Researcher: The target is the C-terminal domain of a TetR-type transcriptional regulator from Erythrobacteraceae: MRDHFTLRQIPSGALRDRLRVIGEAMVAFLSREEMIRFDRRIAAETEHEPEIGAAFLAAGPHRMKRNFGMLLAAMAEAGELALDDPELAAEQFASMCKGMGDIERRFGQPNDPAYNSKRIEGAVEVFCRAYAVDKCERN
The starting design is a 63-residue minibinder: MRRSETAADRLLRALQEDEKEFKEQKRRALKDDDDDDDERRIILMVMRLYAELFKPLVKAFFR

The predicted pose of the binder on its target:
């Protein structure tokens, strides 16, 4: 037996490469010092003025999730992924790429670049096992 | 037929709508006087940064 699942779960390199590029770009963007300081400032201001937090979310994170969800839907239409909820899948992938790094950056702890890479590779692996279309005879 | 719009087409339209919204926010910022509107400045900076991050990735994806 019985590593059938592992052998069949590895999708084409092109899919994994594209997901890795997205994960790396997102983490690099969030790791910029100005974005880290900006995130802290918005969080502090939102405590006393909730409309600032809502404007930030609508202008950035929510818009990116929507757009990334549409990108994943395009990949599903091309037969590369099987998705029920592209926006949820986008959020799942982004969350796995960020991991604890998101909160660590907010609280002043710079991320280790090697561990960021490990986190992103793990996100790609888990995501593809969940959503990539397989060439299994039984499918 | 109308139903043949692809997901890629929908994404491109969404990005165009984002660009239109950015231009509108910028126009309002130029017409509002200087009351140091931190909220509008934040919105413009965030929209610009996220658009600059995402557009090249979309183009590379469909190559």
């Amino acid at each position: 037996m019985r590593d059938h699942f592992t052998l069949r779960q590895i999708p084409s390199g092109a899919l994994r490469d594209r997901l890795r590029v997205i994960g790396e770009a997102m983490v690099a963007f969030l790791s910029r010092e100005e974005m880290i300081r900006f995130d802290r400032r918005i969080a502090a201001e939102t405590e006393h003025e909730p409309e600032i937090g809502a404007a930030f979310l609508a202008a950035g994170p929510h818009r990116m999730k929507r757009n990334f969800g549409m990108l994943l839907a395009a990949m599903a239409e091309a037969g590369e992924l099987a998705l029920d909820d592209p926006e949820l899948a986008a959020e799942q992938f982004a969350s796995m790429c960020k991991g604890m790094g998101d909160i660590e950056r907010r609280f002043g702890q710079p991320n280790d670049p090697a561990y960021n890479s490990k986190r992103i590779e793990g996100a790609v692996e888990v995501f593809c096992r969940a959503y990539a279309v397989d060439k299994c005879e039984r499918n | 037929m109308r139903r043949s719009e692809t997901a890629a087409d929908r994404l491109l339209r969404a990005l165009q709508e984002d660009e239109k919204e950015f231009k509108e926010q910028k126009r309002r910022a130029l017409k509002d006087d200087d009351d140091d509107d931190d909220e509008r400045r934040i919105i413009l900076m965030v929209m610009r940064l996220y658009a600059e991050l995402f557009k090249p990735l979309v183009k590379a994806f469909f190559r």
Where do they meet?

Modeller: On a mostly helical surface of the target. The binder's second helix lies along a hydrophobic stretch that includes target I22, F29, F38, F56, M64 and F68. Its first helix covers target M70 and L71, with salt bridges from binder D18 to target R63 and R66 and from binder R10 to target E77. Every structure here, and every gain, loss or tie, is a computational estimate rather than a measurement.

Researcher: How does L11Q/E39M compare with the starting design?

Modeller: It comes out behind in the prediction. Binder L11 rests against target N67, M70 and L71, while binder E39 sits near the like charge of target E49. The variant has no reliable pose. A polar glutamine may suit the leucine's greasy site poorly, but either mutation could be responsible.

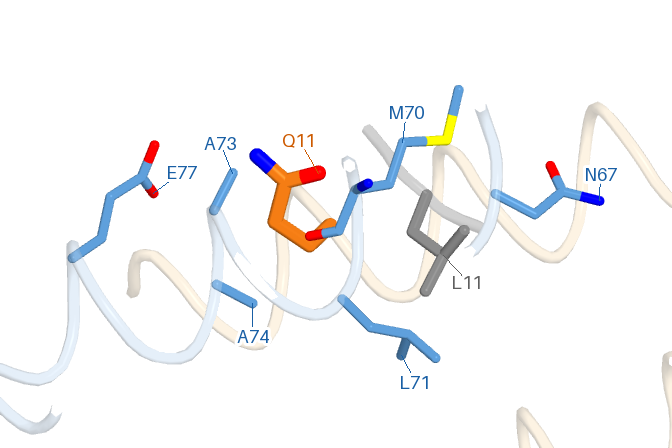
L11Q near target N67, M70 and L71, with the old side chain gray, the new one orange and target residues blue. Here and below, any dashes link polar atoms that lie close in one sampled model; a bond that most other predictions lack is treated as absent in the text.

Researcher: What about L53V?

Modeller: The prediction puts it about level. The leucine touches target A25, F29 and M64; the shorter valine keeps A25 and F29 but no longer reaches M64. That contact appears dispensable here, and the starting design remains the running best.

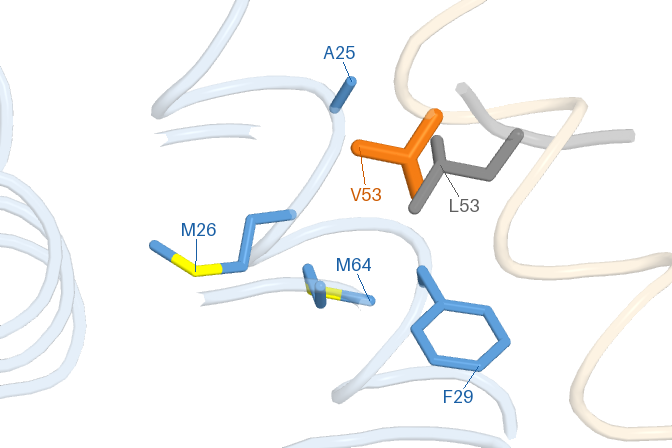
L53V with target A25, F29 and M64.

Researcher: And E21R/M47A?

Modeller: That design falls behind in the prediction, with no dependable pose. Binder E21 forms a salt bridge with target R63, which an arginine would be expected to repel. Binder M47 lies against target A59, and alanine offers less surface. Both are plausible costs, and the pair doesn't separate them.

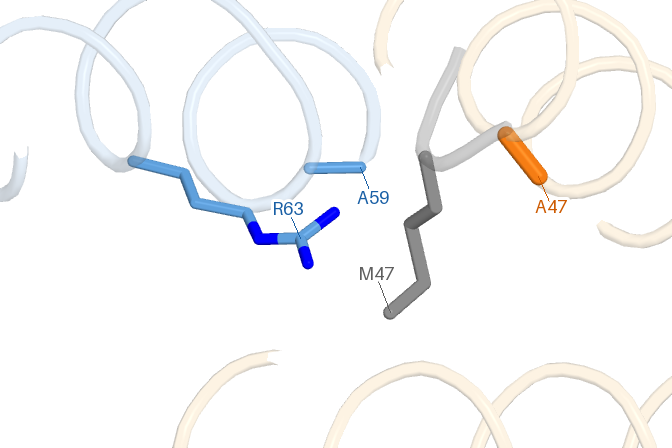
M47A with target A59 and R63.

Researcher: What does L49Y do?

Modeller: It comes out roughly even in the prediction and is not kept. Binder L49 leans on target F29, but the tyrosine variant cannot be placed with confidence, so the tie says little about how the ring fits.

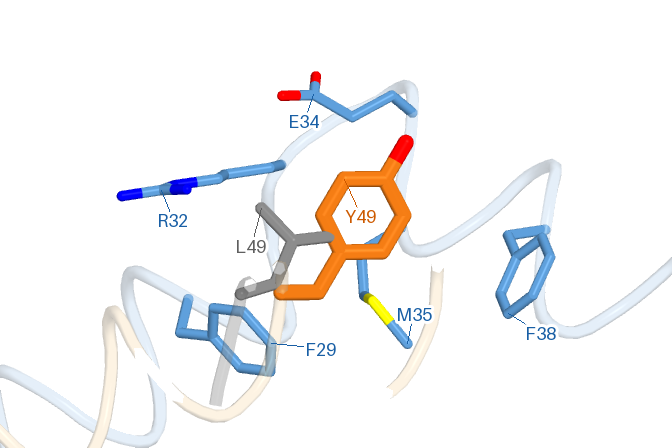
L49Y with target F29, E34, M35 and F38.

Researcher: How does L57F fare?

Modeller: It comes out ahead in the prediction and becomes the running best. The leucine reaches only target I22, whereas phenylalanine adds M64 and F68, probably filling spare room in a hydrophobic hollow. Nearby, binder P56 now meets target A25, and binder A60 meets target R18 and V21.

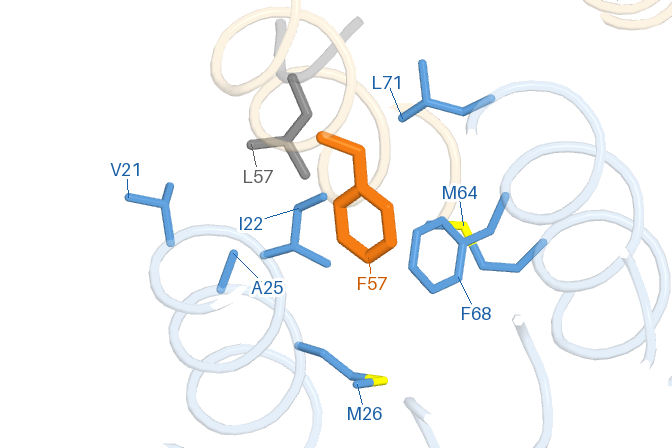
L57F with target I22, M64 and F68.

Researcher: On that background, what about A60W?

Modeller: The prediction leaves it far behind, without a trustworthy pose. The binder's alanine fits against target R18 and V21, and I infer that there is too little room for tryptophan's double ring.

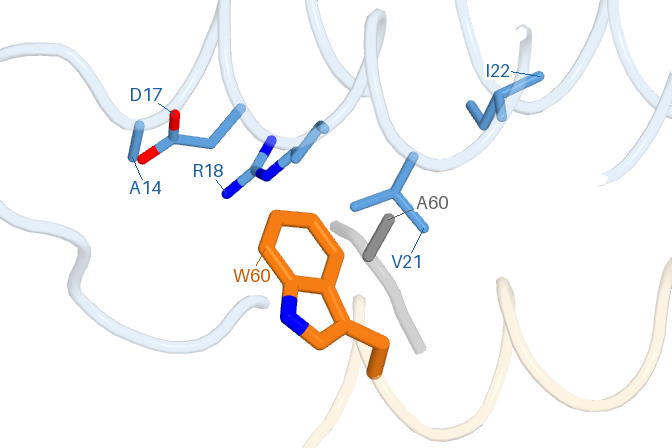
A60W with target R18, V21 and I22.

Researcher: And L11F/V46L?

Modeller: That comes out far behind in the prediction, and its placement is uncertain. Binder L11 sits against target N67, M70 and L71, and binder V46 against target F56 and A59. Both mutations enlarge side chains already in contact, so crowding is plausible, though this design cannot say where.

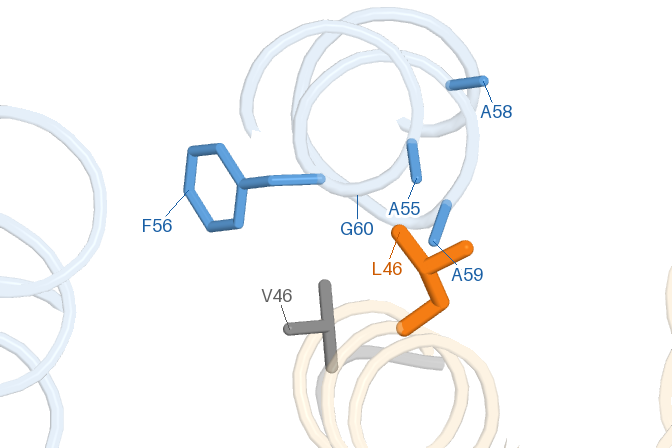
V46L, with the variant laid onto the earlier design's pose, near target F56 and A59.

Researcher: What happens with A7Y/Y50H?

Modeller: It ends up behind the running best in the prediction. Binder Y7 keeps the alanine's contacts with target A73, A74 and E77 and adds M70. Binder H50 holds on to target M64, touches R63 and hydrogen bonds to N67, but gives up the tyrosine's contacts with F29, G60 and P61. The pose shifts, and binder A14 leaves target M70. Lost packing may outweigh the new bond, but neither mutation is isolated.

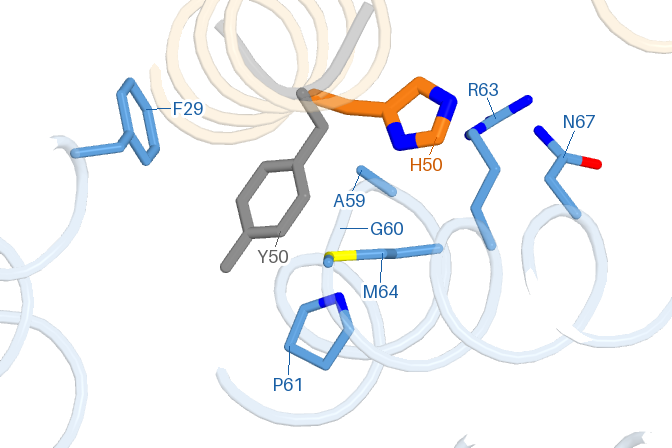
Y50H with target F29, R63, M64 and N67.

Researcher: How about E39I/L53M?

Modeller: In the prediction it moves ahead, and both mutations join L57F in the running best. Binder E39 only grazes target E51 and A55, whereas isoleucine nestles against R41, E45 and I52. Binder M53 keeps target F29 and M64 but loses A25, and binder I43 gains target F56. Removing a negative charge from an acidic neighbourhood while adding packing could explain the gain, although the credit belongs to the pair.

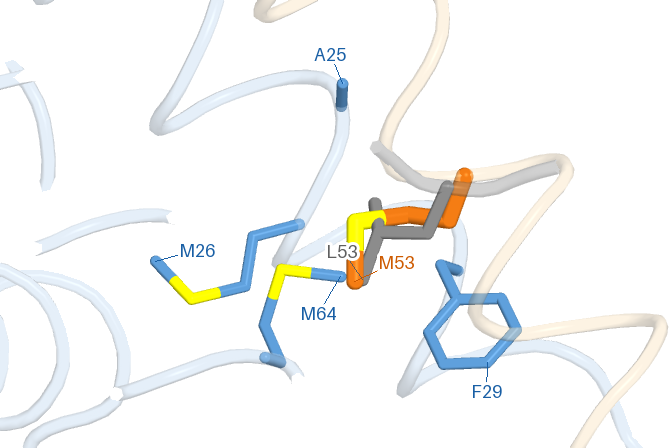
L53M with target A25, F29 and M64.

Researcher: What does A7F/I43E give?

Modeller: A design that is far behind in the prediction and has no credible pose. Binder A7 lies close against target A73, A74 and E77, and binder I43 covers target A55 and F56. A charge on that nonpolar patch could be costly, as could a ring in place of the alanine.

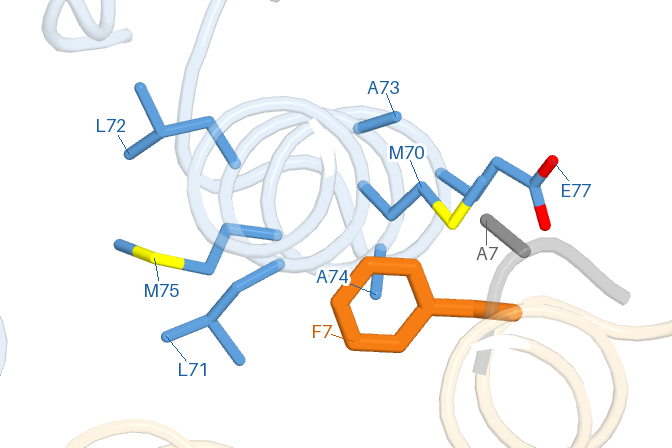
A7F, with the variant laid onto the earlier design's pose, near target A73, A74 and E77.

Researcher: And A60G?

Modeller: It is about level in the prediction, so the alanine stays. Glycine loses the contact with target R18 and only brushes target I10. Taken with the tryptophan result, this suggests that the methyl group contributes little and that staying small matters more.

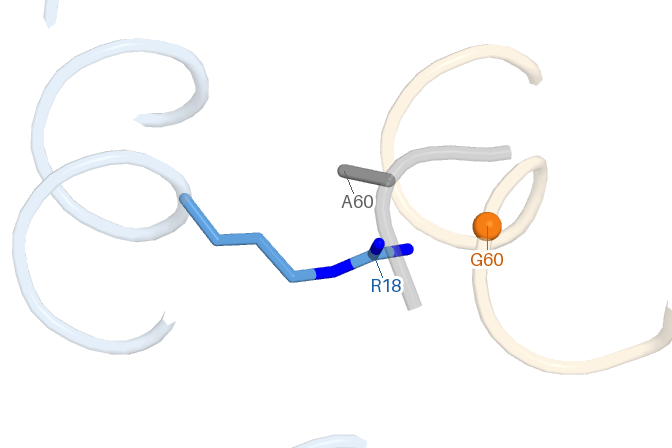
A60G, with the old binder laid onto the new pose, near target R18.

Researcher: What about A14H?

Modeller: The prediction has it behind. Like the binder's alanine, histidine touches target M70, and it adds hydrogen bonds to R66 and N67. However, binder A7 loses target A73, binder L11 loses target N67, and binder V46 loses target A59. The larger side chain seems to make its bonds at the expense of the surrounding fit.

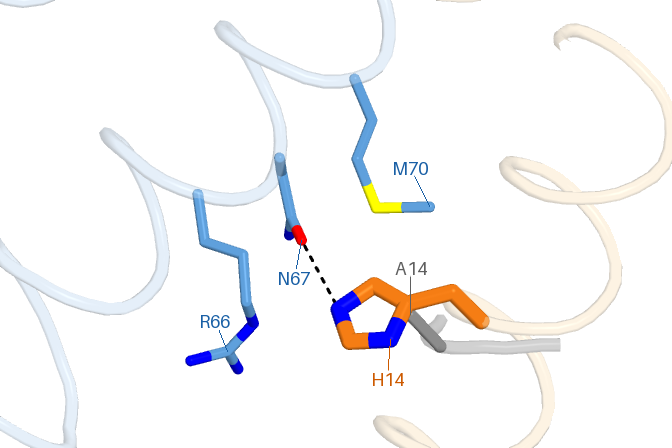
A14H with target R66, N67 and M70.

Researcher: How does A7K/I42F do?

Modeller: It lands far behind in the prediction, with no convincing pose. Lysine replaces the compact alanine beside target A73, A74 and E77, and phenylalanine replaces an isoleucine that fits against the target's F38 and I42. Either might be too bulky, but there are no reliable new contacts to confirm it.

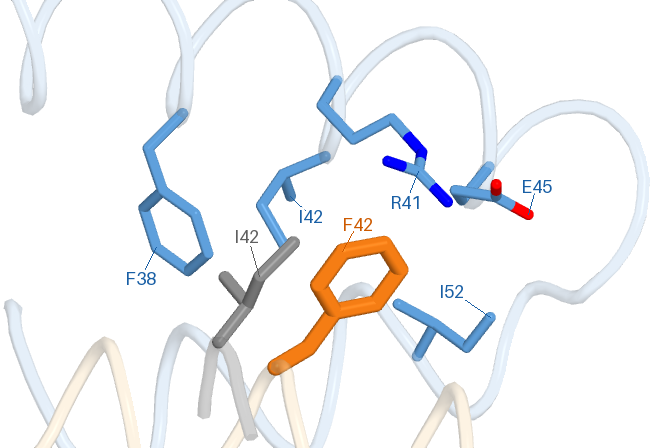
Binder I42F with the target's F38, R41 and I42.

Researcher: And M47E?

Modeller: That comes out far behind in the prediction. The methionine lies against target A59, while glutamate makes only glancing contact with A59 and R63 and forms no salt bridge. On the other helix, binder A7 loses target A73 and A74 and its backbone hydrogen bond to E77. Position 47 appears to need nonpolar contact, even with an arginine nearby.

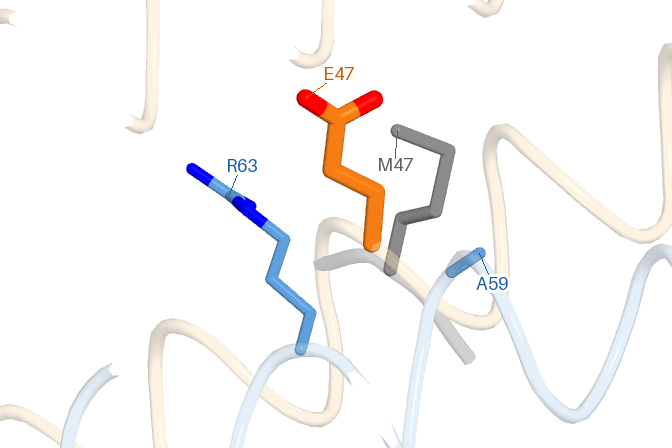
M47E with target A59 and R63.

Researcher: What comes of A8L/Y50D?

Modeller: It trails the running best in the prediction. Binder A8 hardly reaches target A74, while leucine meets target L7 and I10. Binder D50 keeps target M64 and hydrogen bonds to N67, but loses the tyrosine's contacts with F29, M35, G60 and P61. The pose moves, and binder F54 and F61 lose target M64 and L71, respectively. As with histidine, a polar bond may be a poor trade for the broad ring, though again another mutation is present.

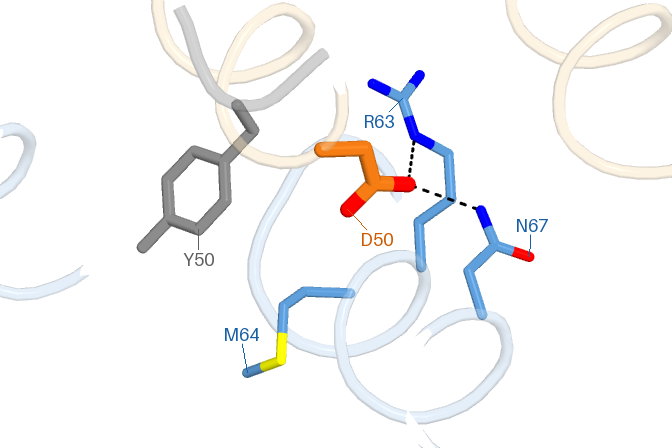
Y50D, with the old binder laid onto the new pose, near target R63, M64 and N67.

Researcher: What about L49F?

Modeller: It comes out ahead in the prediction and is carried forward. The leucine contacts target F29, E34 and M35; phenylalanine keeps F29 and settles against A25 and M26, a more uniformly nonpolar setting that probably suits it. The pose shifts too: binder R40 gains target I52 and binder I43 gains target F38, while binder M45 loses F38. Some of the benefit may come from that reseating.

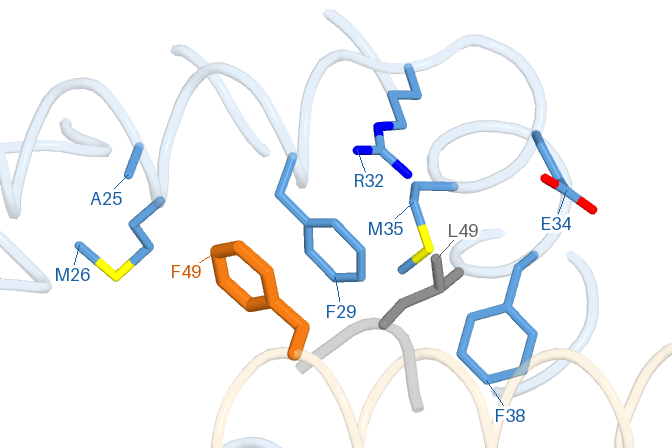
L49F with target A25, M26, F29, E34 and M35.

Researcher: And L11F on its own?

Modeller: The prediction puts it far behind. Phenylalanine keeps target M70 and L71 but loses the leucine's contact with N67. The binder moves, and its I39 parts from target R41 and E45. Leucine's shape evidently fits better, so this mutation may also account for some of the loss with L11F/V46L.

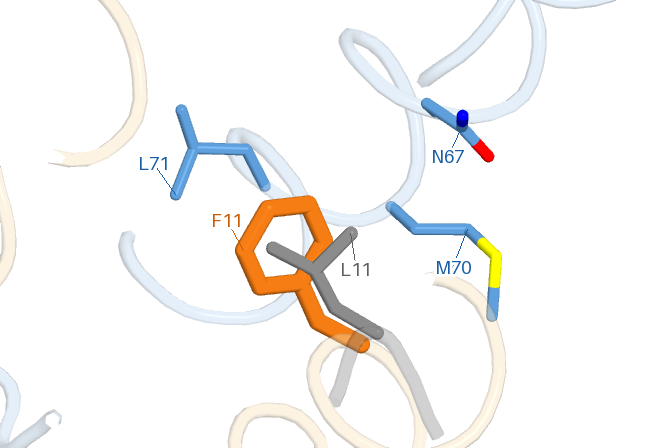
L11F with target N67, M70 and L71.

Researcher: How does F49Y compare?

Modeller: It drops far behind in the prediction. Tyrosine keeps target F29 but leaves A25 and M26 for E34, M35 and F38, hydrogen bonding to E34. The pose shifts, undoing the contacts that binder R40 and I43 had gained. The hydroxyl probably disfavors the nonpolar site that phenylalanine occupies. That fits the earlier tie with L49Y, since tyrosine sits much where leucine did.

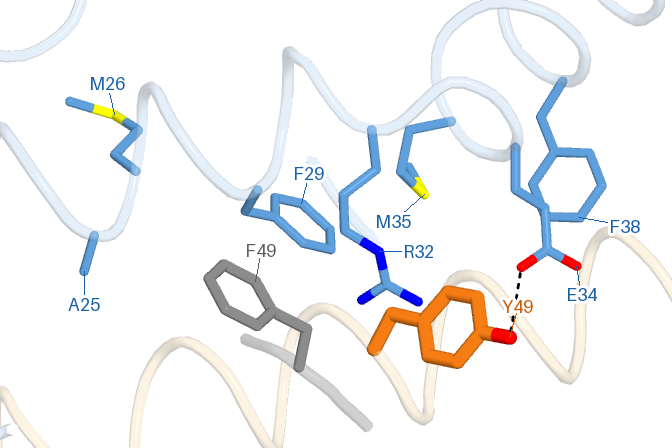
F49Y with target A25, M26, F29 and E34.

Researcher: Which design is best overall?

Modeller: The one carrying E39I/L49F/L53M/L57F, which comes out far ahead of the start in the prediction and has a confidently modelled interface: MRRSETAADRLLRALQEDEKEFKEQKRRALKDDDDDDDIRRIILMVMRFYAEMFKPFVKAFFR

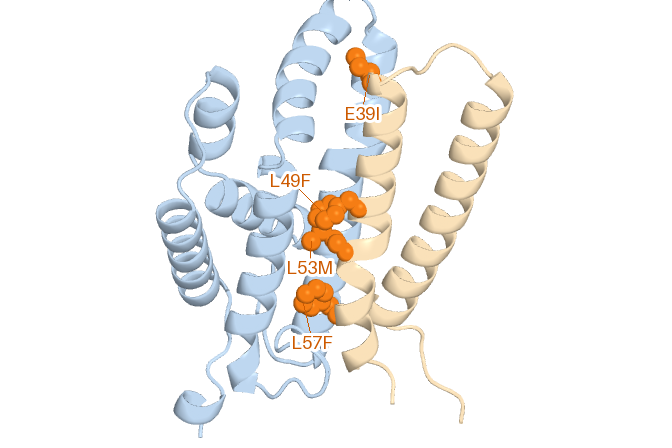
The final complex, with the target pale blue, the binder pale orange and the side chains that differ from the start as orange spheres.

Researcher: So what does this target want from a binder?

Modeller: The predictions favor a broad hydrophobic face on the second helix. The clearest gains come from phenylalanine at binder position 49, against target A25, M26 and F29, and at 57, which ends up against target R18, V21, I22 and L71. Binder I39 and M53 are supported as a pair. Binder I42, I43, V46, M47, Y50, F54 and F61 fill out that face, though most are not varied alone.

On the first helix, the predictions favor leucine at 11 and a small residue at 14, both over target M70. The modelled salt bridges from binder D18 to target R63 and R66, and from binder R10 to target E77, persist in the best design.

They disfavor bulk at binder position 60, a phenylalanine at 11, a negative charge at 47 and a hydroxyl on the ring at 49. Designs that enlarge A7 or replace Y50 also fall behind, though always alongside another mutation. Here, the predictions favor well-fitted nonpolar contact over a new hydrogen bond that disturbs the packing around it.